User: The target is a dehydrogenase from Comamonas.

Target sequence: MAEPIKHSGSDIEFQADPSLLLAPFDIYDREESLGQELAAYDPNEPQQLLQLLDRYFFPCCEQASWSTAHKVMLTQSLQAALQSLQYDFAAPLEDNHDDCFYLPATWQIQAPRQFFLNAYSILLKRWAAEFAAAGFSPMPAENLRHLA

Starting minibinder: SLQELLKEIEKLVKKYNKKLDKIEDEDSEEYKKLMEEFEKELEKILKKHNAGEQLAFMMKPVLEHIFEKVGVSEDQGKRFLRVIRKKIKQLKDQ

Co-folded model of the target and the binder:
Amino acid sequence: MAEPIKHSGSDIEFQADPSLLLAPFDIYDREESLGQELAAYDPNEPQQLLQLLDRYFFPCCEQASWSTAHKVMLTQSLQAALQSLQYDFAAPLEDNHDDCFYLPATWQIQAPRQFFLNAYSILLKRWAAEFAAAGFSPMPAENLRHLA
Amino acid sequence: SLQELLKEIEKLVKKYNKKLDKIEDEDSEEYKKLMEEFEKELEKILKKHNAGEQLAFMMKPVLEHIFEKVGVSEDQGKRFLRVIRKKIKQLKDQ
């Protein structure tokens, strides 16, 4: 079993799951600022999802000082979820009143698994050189297209 | 740095958890005043650490780990979490 990694600069264990992709898109208490910006995007369109991740997700990873190990852990979590017959991809997308979380109301993600598969593909491309340098060879997105 | 930010948040949570544990009525004006003071001190910490994009990615599990370490009750942890997340989001809008 690999040793747990920590959030950069801390003793706190870093744990990754597919919902980490959505943290930058939480518009709770930001409906008139971030919410208006995000409403202009259709996350079901792969090129617009790329723009969303480029503008809002990848900068947060840099701000949090993610190492290659953090990126690998998220990628592996997504791969494991995409390989699972039991993972509920709609659950991370649901409004969560207890955690004060919701996505823009205009975002009607009708194929939750496909949304996360599209995001996975984008992560592999964005982090390809870094993964290659680390010797990490994630399963290609095409190989996950027909699972589950 | 993220480490310095989290350490300051932990200190602040520990300080106010001690004060709030002494107040039996969580709906009292004294309790509300202490939570307002917590929010004001939190804002100073967040601004000190350049709160813009640097703080865009604050994770629920990280804060809950801090609350467990300090010994914050589940109900009080939810109240701290709500204030911390709200203030981070407000600073991202500036």

All structures and binding effects discussed here are computed rather than measured.

Sort the binder mutation p.Phe57Ile into one of three bins: stronger, weaker or unchanged predicted binding.

Expert: Weaker, by prediction. Binder loop position 57 trades an aromatic ring for a smaller, branched side chain. Neither version docks reliably, so contacts cannot explain the drop. The starting design remains the current lead.

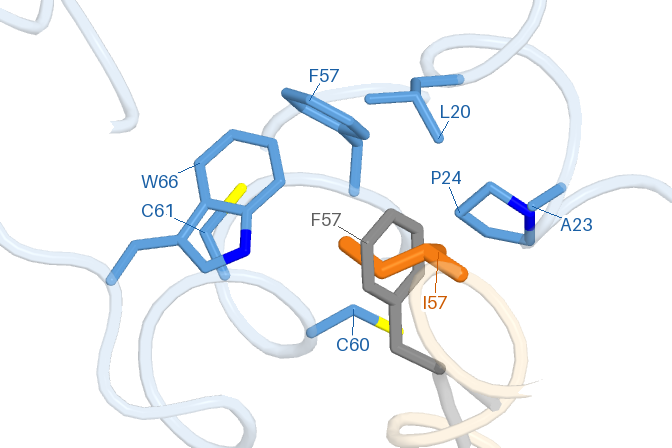
Binder p.Phe57Ile near target Pro24, Phe57 and Trp66, with the old side chain gray, the new one orange and target residues blue. These views use one predicted model apiece and draw its polar contacts as dashes; some don't hold up in repeat predictions, and the text doesn't count them.

User: Does p.Gln54Met make it bind better?

Expert: No, predicted binding stays about the same. A polar amide in the binder's loop becomes a hydrophobic side chain, but placement on the target is still uncertain. The mutation is dropped.

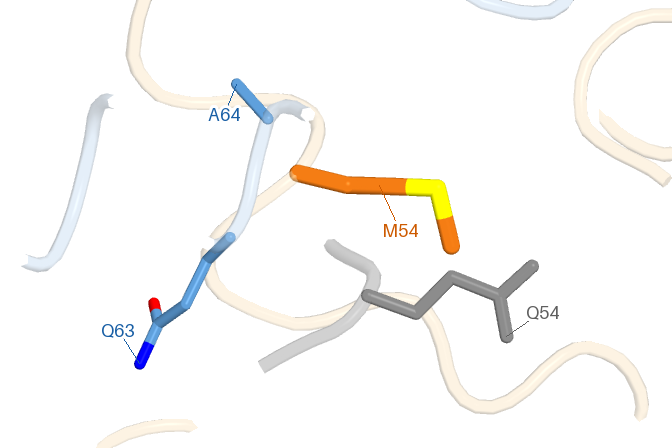
Binder p.Gln54Met near target Gln63 and Ala64, with the old binder overlaid on the new pose.

User: Should I expect p.Arg85Lys to leave binding intact, or change it?

Expert: Expect a change for the better. The binder now takes a well-defined position. Its Lys85, in helix 4, forms a salt bridge with target Asp26, rests against Tyr28 and Cys100, and hydrogen-bonds to the backbone of Asp99 and Cys100. Lysine's compact charged tip may fit there better than arginine's broad one. This becomes the current lead.

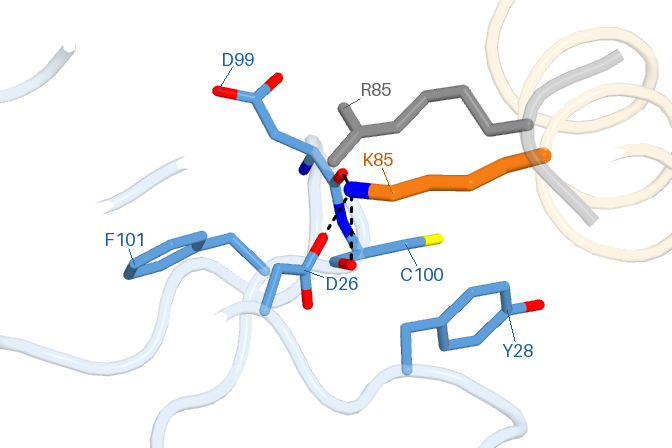
Binder p.Arg85Lys with target Asp26, Tyr28, Asp99 and Cys100.

User: Say we engineer in p.Leu2Tyr. Gain, loss, or no real change?

Expert: A large predicted loss. Binder Leu2, in helix 1, lies against target Gly9, whereas the tyrosine variant has no dependable placement. A hydroxyl-bearing ring may be hard to accommodate there. Leucine stays.

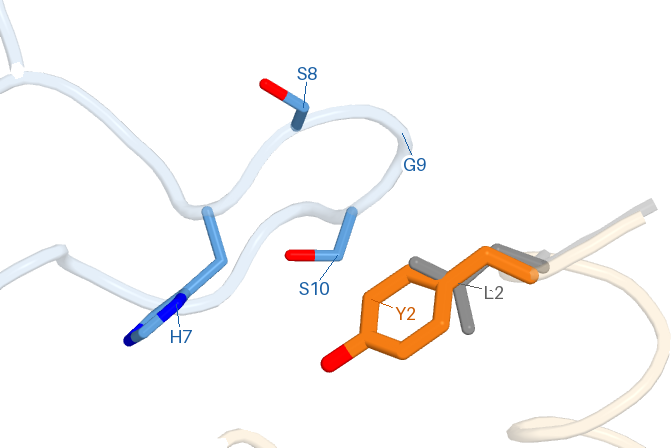
Binder p.Leu2Tyr, overlaid on the earlier pose, beside target His7 through Ser10.

User: Which bin for p.Met59Asp: stronger, weaker or no change?

Expert: Stronger, in the prediction. Neither residue at this loop position holds a consistent target contact, so the benefit is probably indirect, perhaps from changing the loop's shape. Binder Leu2 now meets target Ser10, and binder Gln3 hydrogen-bonds to target Gly9 and Asp11. Meanwhile, binder Lys85 leaves target Tyr28, and binder Lys89 loses a hydrogen bond to target Asp26's backbone. The mutation is carried forward.

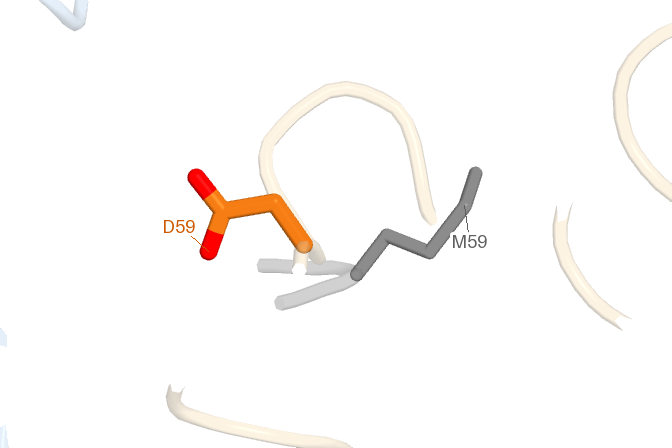
Binder p.Met59Asp, with no target residue near enough to draw.

User: Does p.Ala56Val improve binding?

Expert: No, it is predicted to bind worse. Alanine in this binder loop touches target Cys60, and valine also reaches Ala23 and Pro24. However, binder Arg82 loses its packing with target Tyr28 and its salt bridge to Asp29. Valine's branching may shift how the binder sits, despite the added contact. Alanine stays.

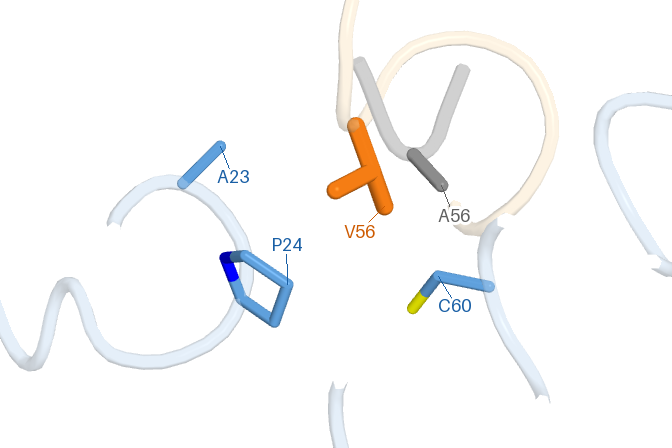
Binder p.Ala56Val with target Ala23, Pro24 and Cys60.

User: Would p.Asp93Trp leave binding intact, or change it?

Expert: The prediction changes greatly, for the worse. Binder Asp93, in helix 4, forms a salt bridge with target Arg30 and a hydrogen bond with Ser33. With tryptophan, no reliable binding mode emerges, plausibly because a bulky neutral ring cannot replace that carboxylate. The current lead stands.

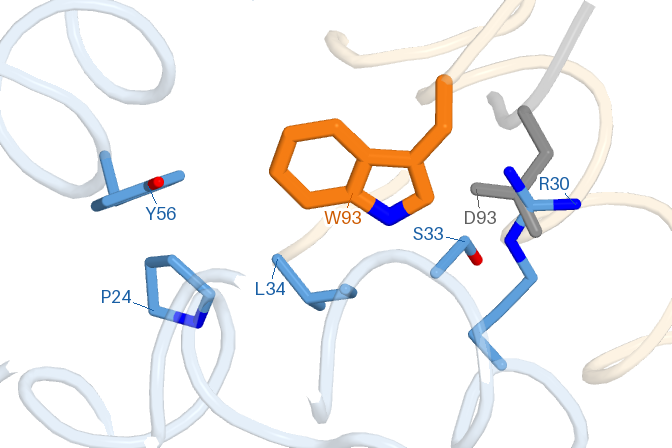
Binder p.Asp93Trp near target Arg30, Ser33 and Leu34.

User: Say we introduce p.Glu53Tyr. Gain, loss, or neither?

Expert: A large computed loss. Glu53, in the binder's loop, only grazes target Gln63 and Ala64, yet tyrosine leaves the docking uncertain. Such light contacts do not explain so large an effect. Glutamate stays.

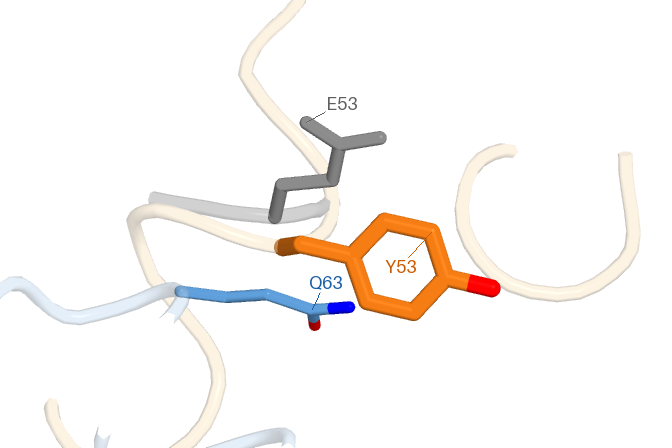
Binder p.Glu53Tyr beside target Gln63.

User: How does p.Asp93Ser sort: stronger, weaker or unchanged?

Expert: Much weaker, as modelled. Serine is small and polar but cannot form aspartate's salt bridge to target Arg30, and the binder has no clear placement. Since both small and large neutral replacements fare badly, the negative charge probably matters. Aspartate stays.

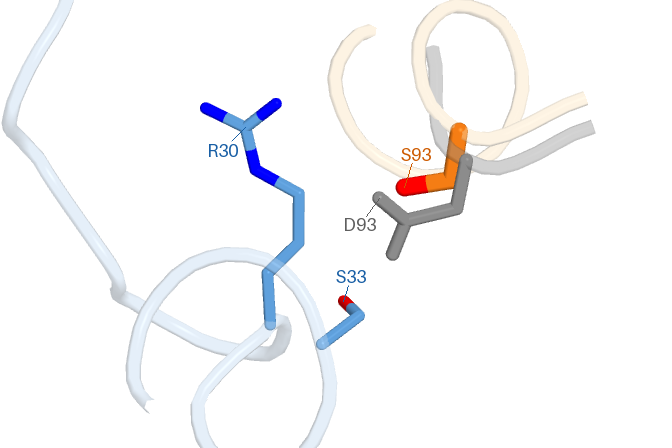
Binder p.Asp93Ser with target Arg30 and Ser33.

User: Does p.Met58Ser make it bind the target better?

Expert: No, modelled binding is about the same. This loop methionine has no lasting target contact, and serine merely brushes target His7. Binder Glu64 also comes near the like-charged target Asp99. The mutation is not kept.

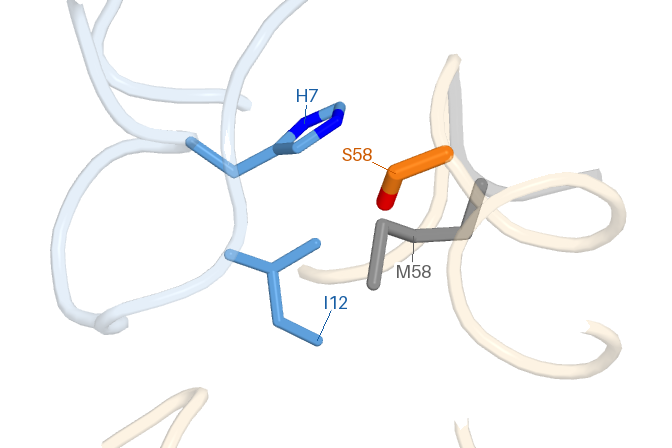
Binder p.Met58Ser near target His7 and Ile12.

User: Should I expect p.Leu2Phe to alter binding, or leave it intact?

Expert: Expect it to stay intact. Both residues lie against target Ser10. That suggests tyrosine's difficulty comes from its hydroxyl rather than its ring, although that trial uses an earlier lead. Leucine is retained.

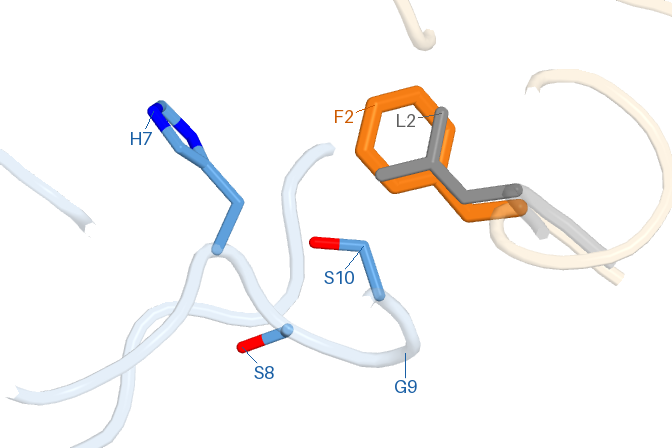
Binder p.Leu2Phe beside target His7 through Ser10.

User: Suppose we make p.Val62Ile. Gain, loss, or no real change?

Expert: A predicted gain. In binder helix 3, valine contacts target Ile12, while isoleucine also reaches His7. The extra carbon probably fills that space more snugly. Binder Asp59 meets target His7 too, though binder Phe57 leaves target Ala23. This is now the current lead.

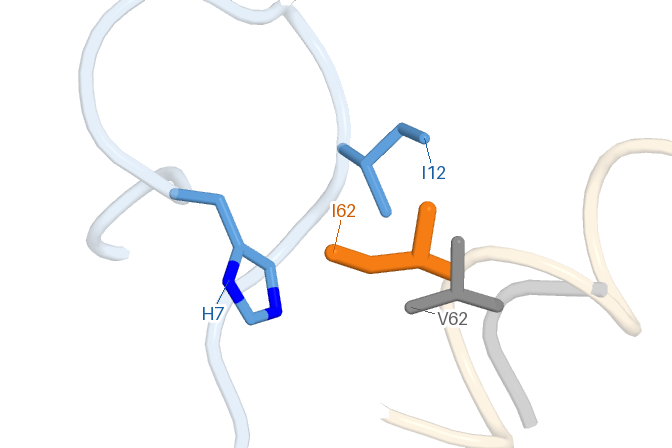
Binder p.Val62Ile with target His7 and Ile12.

User: Sort p.Phe57Tyr: stronger, weaker or no change?

Expert: Far weaker, by prediction. Binder Phe57 nestles among target Pro24, Phe57, Cys60, Cys61, Ala64 and Trp66. Tyrosine picks up target Leu20 and Ala23 but loses Pro24, Phe57 and Cys61, and binder Lys92 approaches the similarly positive target Arg30. This largely nonpolar pocket probably disfavors a buried hydroxyl. Phenylalanine stays.

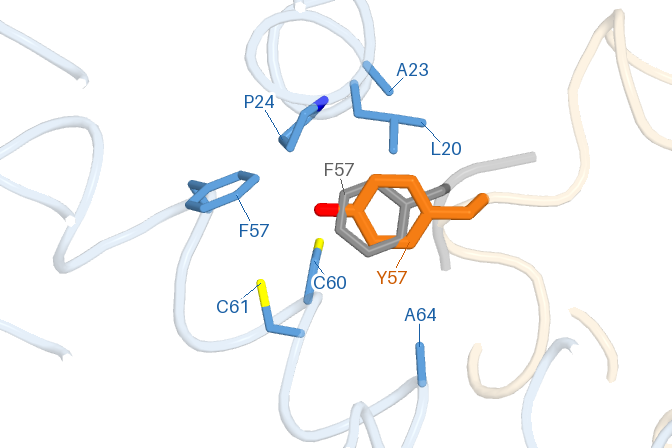
Binder p.Phe57Tyr among target Leu20, Ala23, Pro24, Phe57 and Cys60.

User: Is binding better with p.Lys89Glu?

Expert: No, it is predicted to be much worse. Lys89, in binder helix 4, forms a salt bridge with target Asp26 and hydrogen-bonds to the backbone of Tyr28 and Cys100. Glutamate gives these up and pairs with target Arg30, apparently too little compensation. Binder Asp59 and Ile62 also lose target His7. Lysine stays.

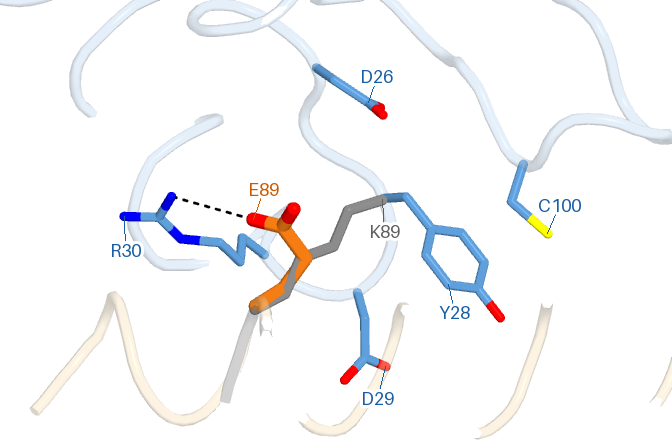
Binder p.Lys89Glu with target Asp26, Tyr28, Arg30 and Cys100.

User: Will p.Ala56Pro leave binding intact, or change it?

Expert: It is expected to change it for the better. Proline keeps alanine's contact with target Cys60 and adds Gln63 and Ala64, while binder Phe57 gains target Leu20 and Ala23. Binder Leu6 loses target Ile12, and binder Arg82 its salt bridge to target Asp29. Proline may stiffen the loop in a useful shape, and it reaches different neighbors than valine does. It joins the current lead.

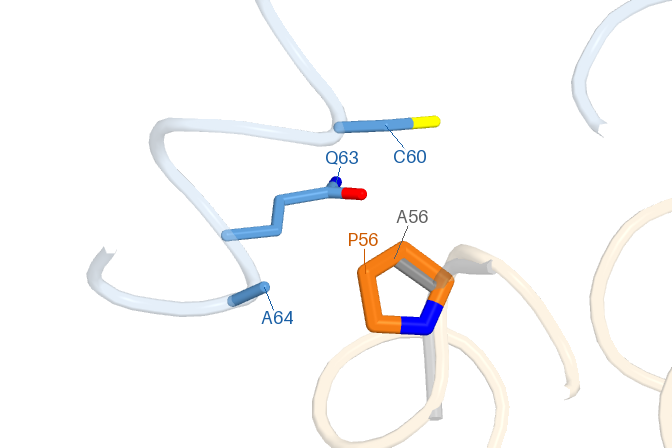
Binder p.Ala56Pro with target Cys60, Gln63 and Ala64.

User: Say we add p.Gln3Met. Gain, loss, or no real change?

Expert: No real change is predicted. This helix 1 position keeps its backbone hydrogen bond to target Gly9. Methionine trades the hydrogen bond to target Asp11 for packing against Ser10 and Asp11, and binder Arg82 regains its salt bridge to target Asp29. These effects may cancel out. Glutamine stays.

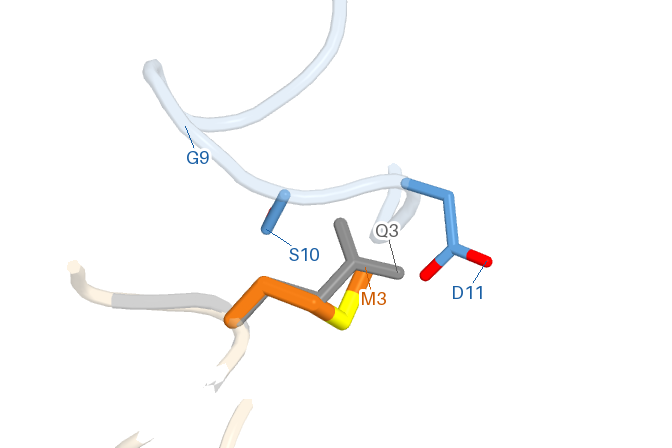
Binder p.Gln3Met with target Gly9, Ser10 and Asp11.

User: Which design ranks highest overall?

Expert: The one carrying p.Ala56Pro/p.Met59Asp/p.Val62Ile/p.Arg85Lys. It is predicted to bind far better than the start, with a confidently modelled interface.

Its sequence: SLQELLKEIEKLVKKYNKKLDKIEDEDSEEYKKLMEEFEKELEKILKKHNAGEQLPFMDKPILEHIFEKVGVSEDQGKRFLRVIKKKIKQLKDQ

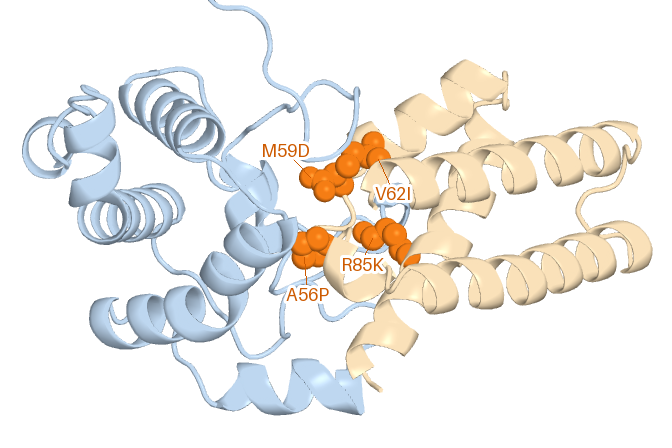
The final complex, with the target pale blue, the binder pale orange and side chains differing from the start as orange spheres.

User: What does this target want from a binder?

Expert: The predictions favor phenylalanine at binder position 57, filling the nonpolar pocket around target Pro24, Phe57 and Trp66, with proline beside it at 56. Isoleucine at 62 covers target His7 and Ile12, while aspartate at 59 seems to help indirectly.

Along binder helix 4, they favor complementary charges: lysines at 85 and 89 for target Asp26 and the nearby backbone, and aspartate at 93 for target Arg30 and Ser33. Binder Lys60 and Lys78 pair with target Asp99 and Asp98, respectively, though no trial tests them.

The predictions argue against isoleucine or tyrosine at binder position 57, valine at 56, tyrosine at 2 or 53, reversing the charge at 89, and removing it at 93.